Side-chain replacements in an antibody against a Pluralibacter copper-binding protein

The surface that the antibody covered on this copper-binding protein from Pluralibacter consisted of a short helix, the loops on either side of it, and neighboring strands with another loop. It offered aromatic rings, methionines and prolines, mixed with polar side chains and exposed backbone.

Target sequence: MTSAHAETSASAQPQPAAAVYRIHGVVKATAPGAVTLAHEAVPELQWPAMTMPFTLASGLTPPPLKVDQAVEADVSLVDGRYVITAIRPRG

The binder was an Fv with a heavy chain (HC) and a light chain (LC), starting as: VH: EVQLVESGAEVKKPGSSVKVSCKASGYIPINSNTHWVRQAPGQGLEWMGGIVNSLGIPYYAQKFQGRVTITADESTSTAYMELSSLRSEDTAVYYCARYVLLSKTYKVVWGQGTTVTVSS VL: QSALTQPASVSGSLGQSVTISCTGTSSNIGRYGYVSWYQQHPGKAPNLMIYETNRASGVSNRFSGSKSGNTASLTISGLQAEDEADYYCSSVDESEGGVFGGGTKLTVL

Predicted starting complex, target first:
């Protein structure tokens, strides 16, 4: 029974849309519009290290991605999916 | 405000399984996930695993790998934890916890706890 | 045995300050720098007090967290009777996933 506090005018979604998580991982698979990463823990999300798929944002032109390539990705949660908004190789 | 209600207490025999449910009500931010933590009588907290609710992707503590199964049904906002091959040492209170990131702060909402007693 | 080490008990007098330590390893606190603190009164679910170095919603400014290297500390100033409880630290470990300390019983004298 929530009264109100109503999530504020900054609201129900803004912080999810504004929140960007920097994720470090290794490419394990690619598919049209998606990449699977074995990523390091993401403490802000209470995620341990694990392998999971990410959706590439519409309009993103990533560099060529190869299996086993180390990457750094910027990720936002959009409509229940974790969406990569930027991705770049790491050395 | 998010509230978590767990299923009722269970009494089980060794070798059996138990499945605890954790239903969330209220506003549920998309970026939450559910963790399962147990506490044996007189003992500390022990993390068992969790799930990314929106994707249904579970992750498990190594100690419980192979015995625990964590699932989520987003249509009913309910997460489940099933522990198999029960032993007397599994007697504990089992908590679900949902991690909620708000704009300026961080909140963890806990269920009321489900007592599971394993006795022969 | 817990992946994070806490003293079994600490005590302090009303109005004083107490510090509870939590020591991890290079695979958890030392790697990620992330520590949360939970308060648990008897018969109740735990309650988040500190995440990283921030107070959780509604938590008194008498509670503060700090960290250095593999060790984190929870400091409670102006001790009150209601602070008497068990306190757990928590982190993320690169191979174990979520981890908790063994807990510290705080007694207010």

All structures and outcomes here came from computation, and none was measured. Numbering is sequential along each chain rather than by an antibody scheme, and residues without HC or LC belong to the target.

In the starting model, the HC gathered around target L45 through M52 and reached L77 and Y82, while the LC lay along E40 through Q46. Each step made a replacement in the baseline, the best design up to that point.

The first step was HC S54→D, and predicted binding was reduced. The serine, in CDR-H2, had only grazed target G80 and Y82. The variant could not be placed confidently, so its contacts were unknown. A carboxylate may have been costly to shield from water beside these uncharged residues.

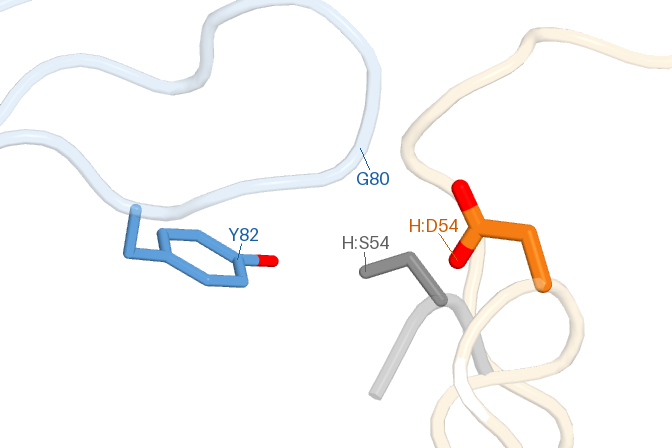
HC S54→D laid onto the baseline pose near target G80 and Y82, with the old side chain gray, the new one orange and target residues blue. Throughout, dashed lines are the polar contacts of just the one model drawn; the text follows the consensus of the predictions, so the two can differ.

With HC V52→Y, also in CDR-H2, computed binding went down. Valine had rested against target W47, whereas the tyrosine variant had no reliable pose. Its long, rigid ring possibly needed more room than the site offered.

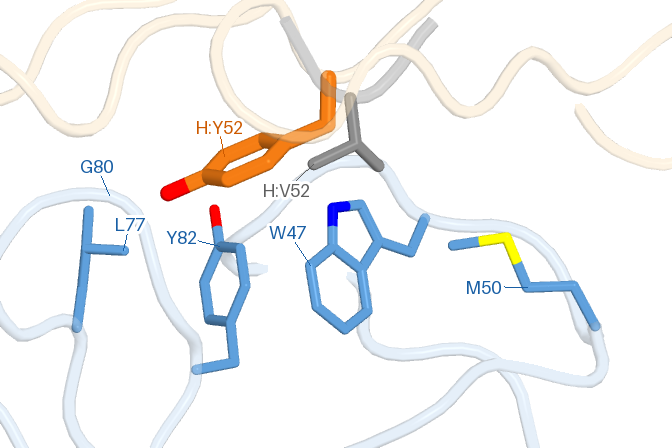
HC V52→Y laid onto the baseline pose, with target W47, M50, L77, G80 and Y82.

HC S54→L reduced predicted binding. The serine's slight contact with target G80 and Y82 gave way to an uncertain arrangement. Since a charged and a hydrophobic replacement had both lost ground, the position probably suited serine's small size or its hydroxyl.

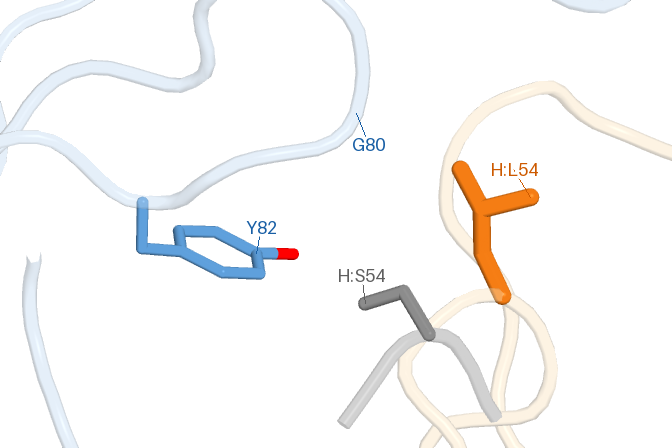
HC S54→L beside target G80 and Y82.

Next came HC I57→L, and computed binding went down. This CDR-H2 isoleucine had lain against M52 on a target strand, and no dependable pose emerged with leucine. The two side chains are isomers, which suggested that the position of the branch mattered beyond hydrophobicity alone.

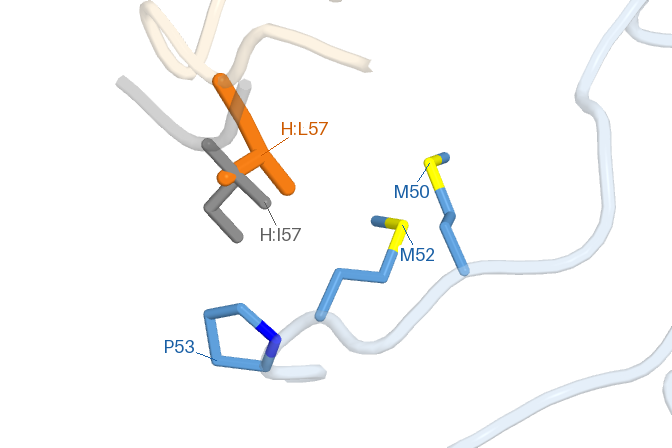
HC I57→L with target M50, M52 and P53.

After HC Y99→F in CDR-H3, predicted binding was reduced. Tyrosine had pressed against target Q46, but the variant's placement was uncertain. Phenylalanine lacks only the hydroxyl, and no hydrogen bond to the target had been seen for that group, so the contacts did not explain the loss.

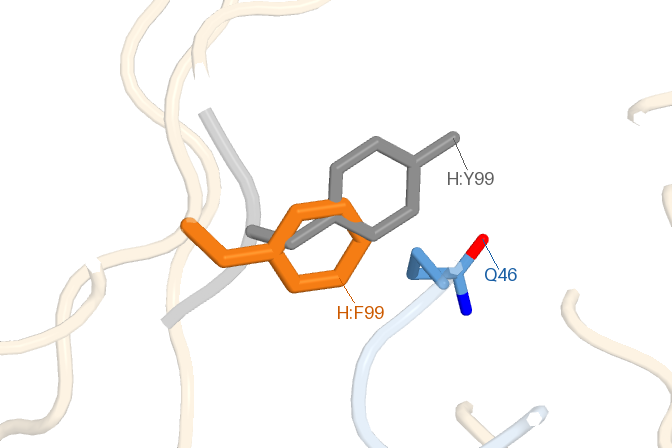
HC Y99→F beside target Q46.

HC V52→W sent computed binding down. No trustworthy arrangement took the place of valine's contact with target W47. Taken with the tyrosine result, this implied that aromatic rings were too bulky here.

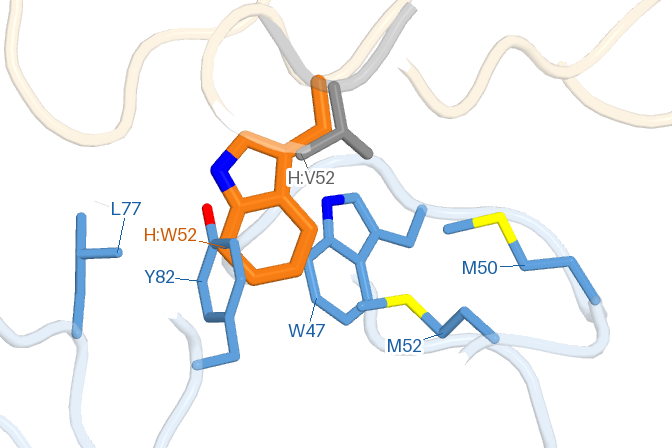
HC V52→W laid onto the baseline pose, with target W47, M50, M52, L77 and Y82.

The replacement HC Y59→A reduced predicted binding. This CDR-H2 tyrosine had hydrogen-bonded to the backbone of target Q46 while lying against P48 and M50. The variant could not be positioned with confidence, but a methyl group would presumably have done neither job.

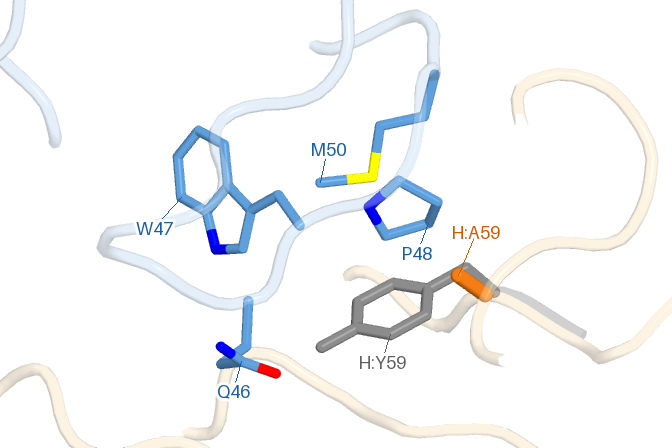
HC Y59→A laid onto the baseline pose, with target Q46, W47, P48 and M50.

For LC V92→Y in CDR-L3, computed binding went down, leaving the starting design as the baseline. Valine had only brushed target A41, P43, W47 and P48. Tyrosine yielded no credible pose, and those faint contacts gave no clear reason why.

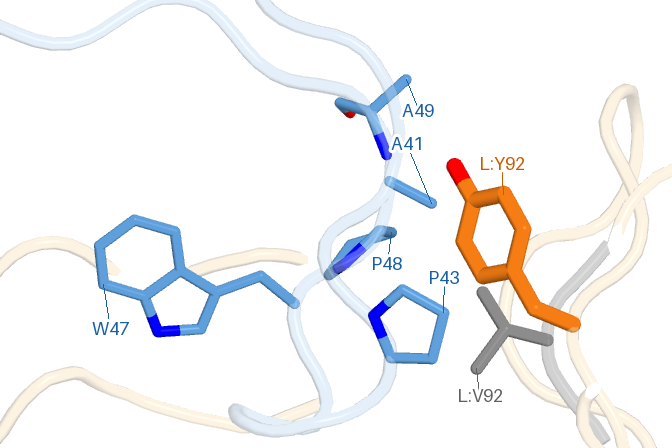
LC V92→Y laid onto the baseline pose, with target A41, P43, W47, P48 and A49.

With LC G98→K, also in CDR-L3, predicted binding was improved, and the variant became the baseline. Glycine had made no lasting contact, whereas lysine hydrogen-bonded to target Q46. Its long side chain ends in a donor well suited to a glutamine oxygen. The pose also shifted, so the new bond may have been only part of the benefit.

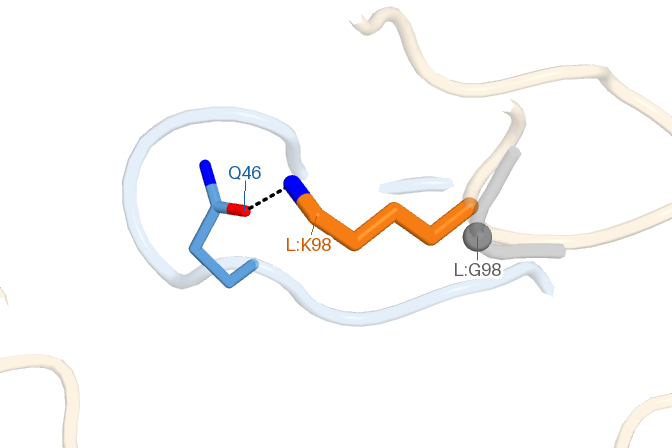
LC G98→K beside target Q46.

HC V52→I sent computed binding sharply up and was carried forward with LC K98. Isoleucine kept valine's contact with target W47 and also reached M52. Elsewhere, the framework residue HC W47 came to rest against target P48. One extra carbon apparently filled a hydrophobic space that the aromatic rings, tried on the earlier baseline, had not fitted.

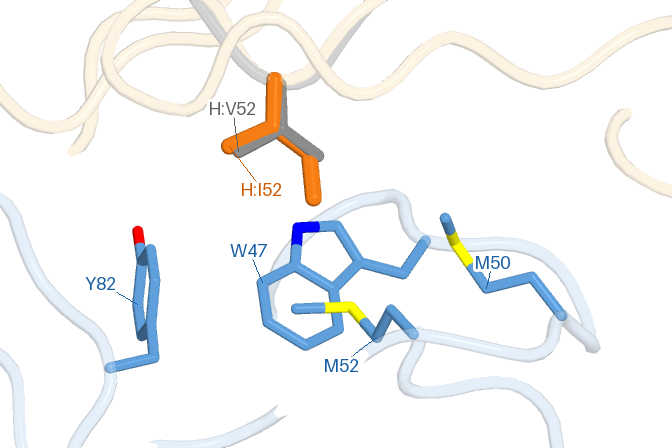
HC V52→I with target W47, M50, M52 and Y82.

After LC R31→N, predicted binding was reduced, and the arginine stayed. From CDR-L1 it had formed a salt bridge with target E40, while the shorter, neutral asparagine made no consistent contact. Losing the charge pair with nothing in return was the likely cost.

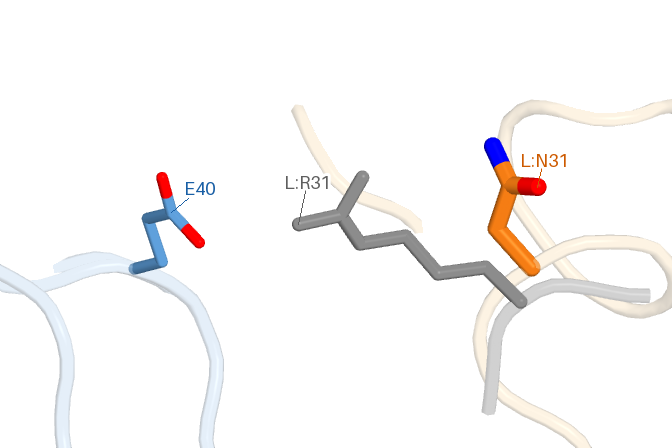
LC R31→N near target E40.

HC I30→L left predicted binding essentially unchanged and was not kept. Both side chains sat against target G80 from CDR-H1. Unlike HC position 57, this site seemed indifferent to branching, perhaps because either isomer could lie against a residue with no side chain.

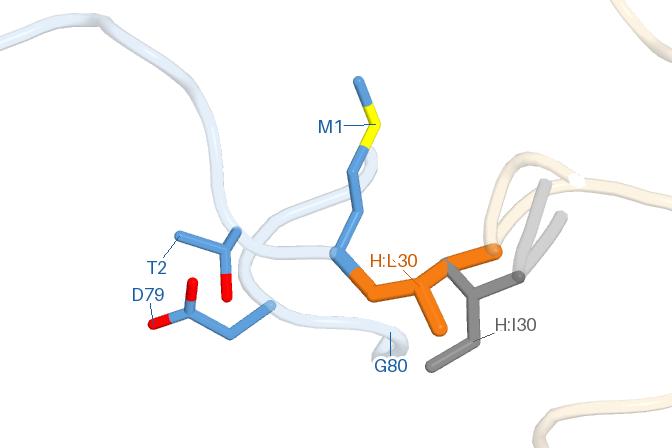
HC I30→L with target M1, T2, D79 and G80.

With HC Y59→I, computed binding went far down. The tyrosine had bonded to the target Q46 backbone and covered P48 and M50, but the variant had no reliable placement. Hydrophobic bulk without the ring and hydroxyl was apparently not enough.

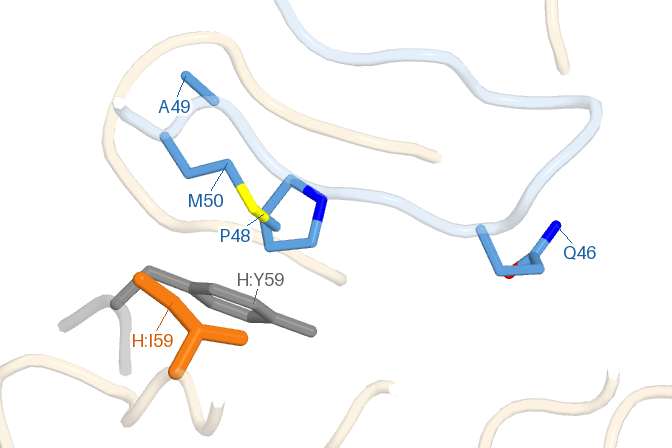
HC Y59→I with target Q46, P48, A49 and M50.

The next step, LC R31→H, left computed binding about level, and the baseline stood. The salt bridge to target E40 dwindled to a glancing contact, but the pose shifted and LC Y32 gained a hydrogen bond to the backbone of target A41. That bond may have supplied compensation that the asparagine variant lacked.

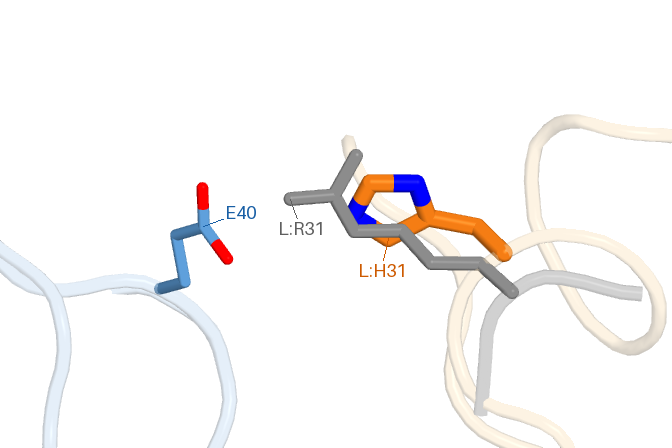
LC R31→H near target E40.

HC Y59→E greatly reduced predicted binding. Glutamate kept none of tyrosine's contacts with target Q46, P48 and M50, found no stable partner, and the antibody adopted a different pose. A carboxylate cannot donate a hydrogen bond and is a poor match for proline and methionine. Together with alanine and isoleucine, it suggested a need for tyrosine's ring, its hydroxyl or both.

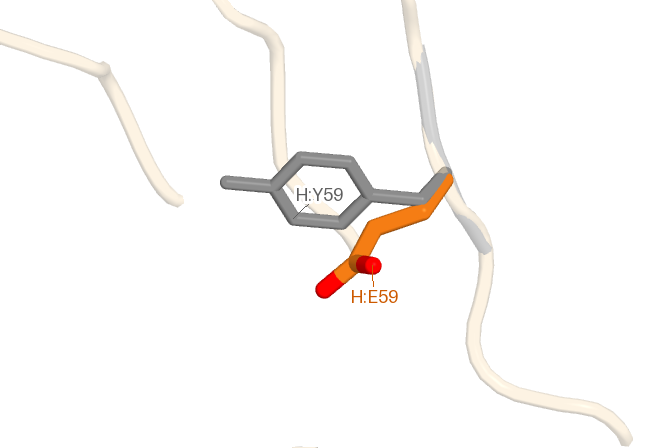
HC Y59→E, with the baseline binder laid onto the variant's pose.

For LC V92→W, computed binding went up, and the replacement was kept. In this baseline valine lay against target P43 alone, whereas tryptophan spread across P43, Q46, W47 and P48. HC N31 also gained a hydrogen bond to the target G80 backbone, and HC I52 reached target Y82. Indole rings pack well against proline, which probably helped. Tyrosine had been tried here before LC K98 and HC I52 were present, so its opposite result could have reflected either the ring or the surroundings.

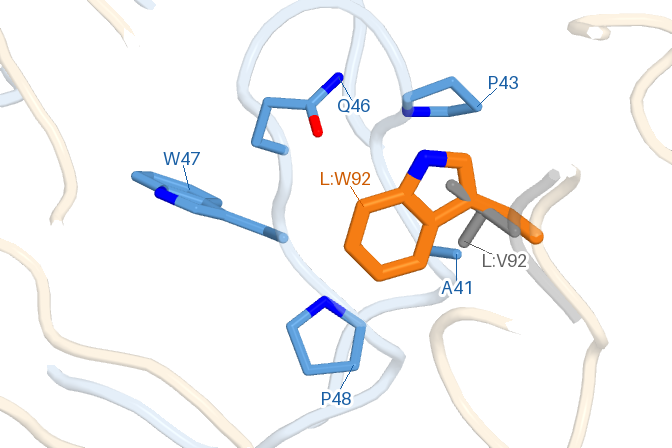
LC V92→W with target A41, P43, Q46, W47 and P48.

The best design overall combined LC G98→K, HC V52→I and LC V92→W, and its predicted binding was greatly improved over the start, with a confidently modelled interface. Its sequence was: VH: EVQLVESGAEVKKPGSSVKVSCKASGYIPINSNTHWVRQAPGQGLEWMGGIINSLGIPYYAQKFQGRVTITADESTSTAYMELSSLRSEDTAVYYCARYVLLSKTYKVVWGQGTTVTVSS VL: QSALTQPASVSGSLGQSVTISCTGTSSNIGRYGYVSWYQQHPGKAPNLMIYETNRASGVSNRFSGSKSGNTASLTISGLQAEDEADYYCSSWDESEGKVFGGGTKLTVL

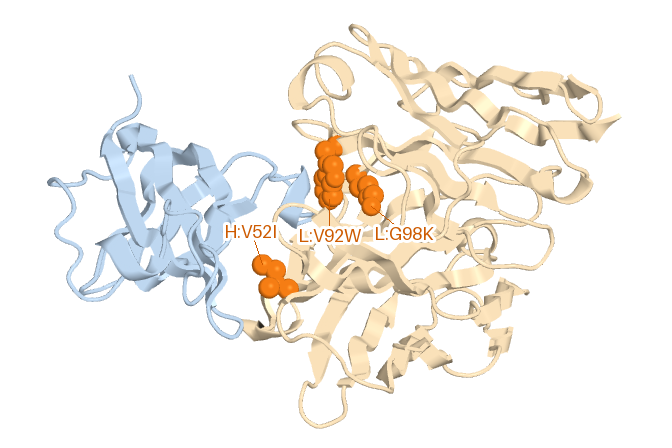
The whole final complex, with the target pale blue, the binder pale orange and side chains that differ from the start as orange spheres.

The predictions favored a binder that surrounded target Q46. HC H35 and HC Y59 bonded to its backbone, LC K98 offered a long hydrogen-bond donor, and HC Y99 and HC Y106 packed against it. On the adjoining nonpolar surface, they favored isoleucine at HC 52 and HC 57 against target M52, and a broad tryptophan at LC 92 across target P43 and P48. Toward the ends of the site, they favored a small serine at HC 54 beside target G80 and arginine at LC 31 opposite target E40, although histidine did about as well there. HC 30 accepted either isoleucine or leucine.

The models argued against aromatic rings at HC 52, aspartate or leucine at HC 54, asparagine at LC 31, and even the conservative choices of leucine at HC 57 and phenylalanine at HC 99. Above all, they favored keeping tyrosine at HC 59, where replacement brought the largest computed losses.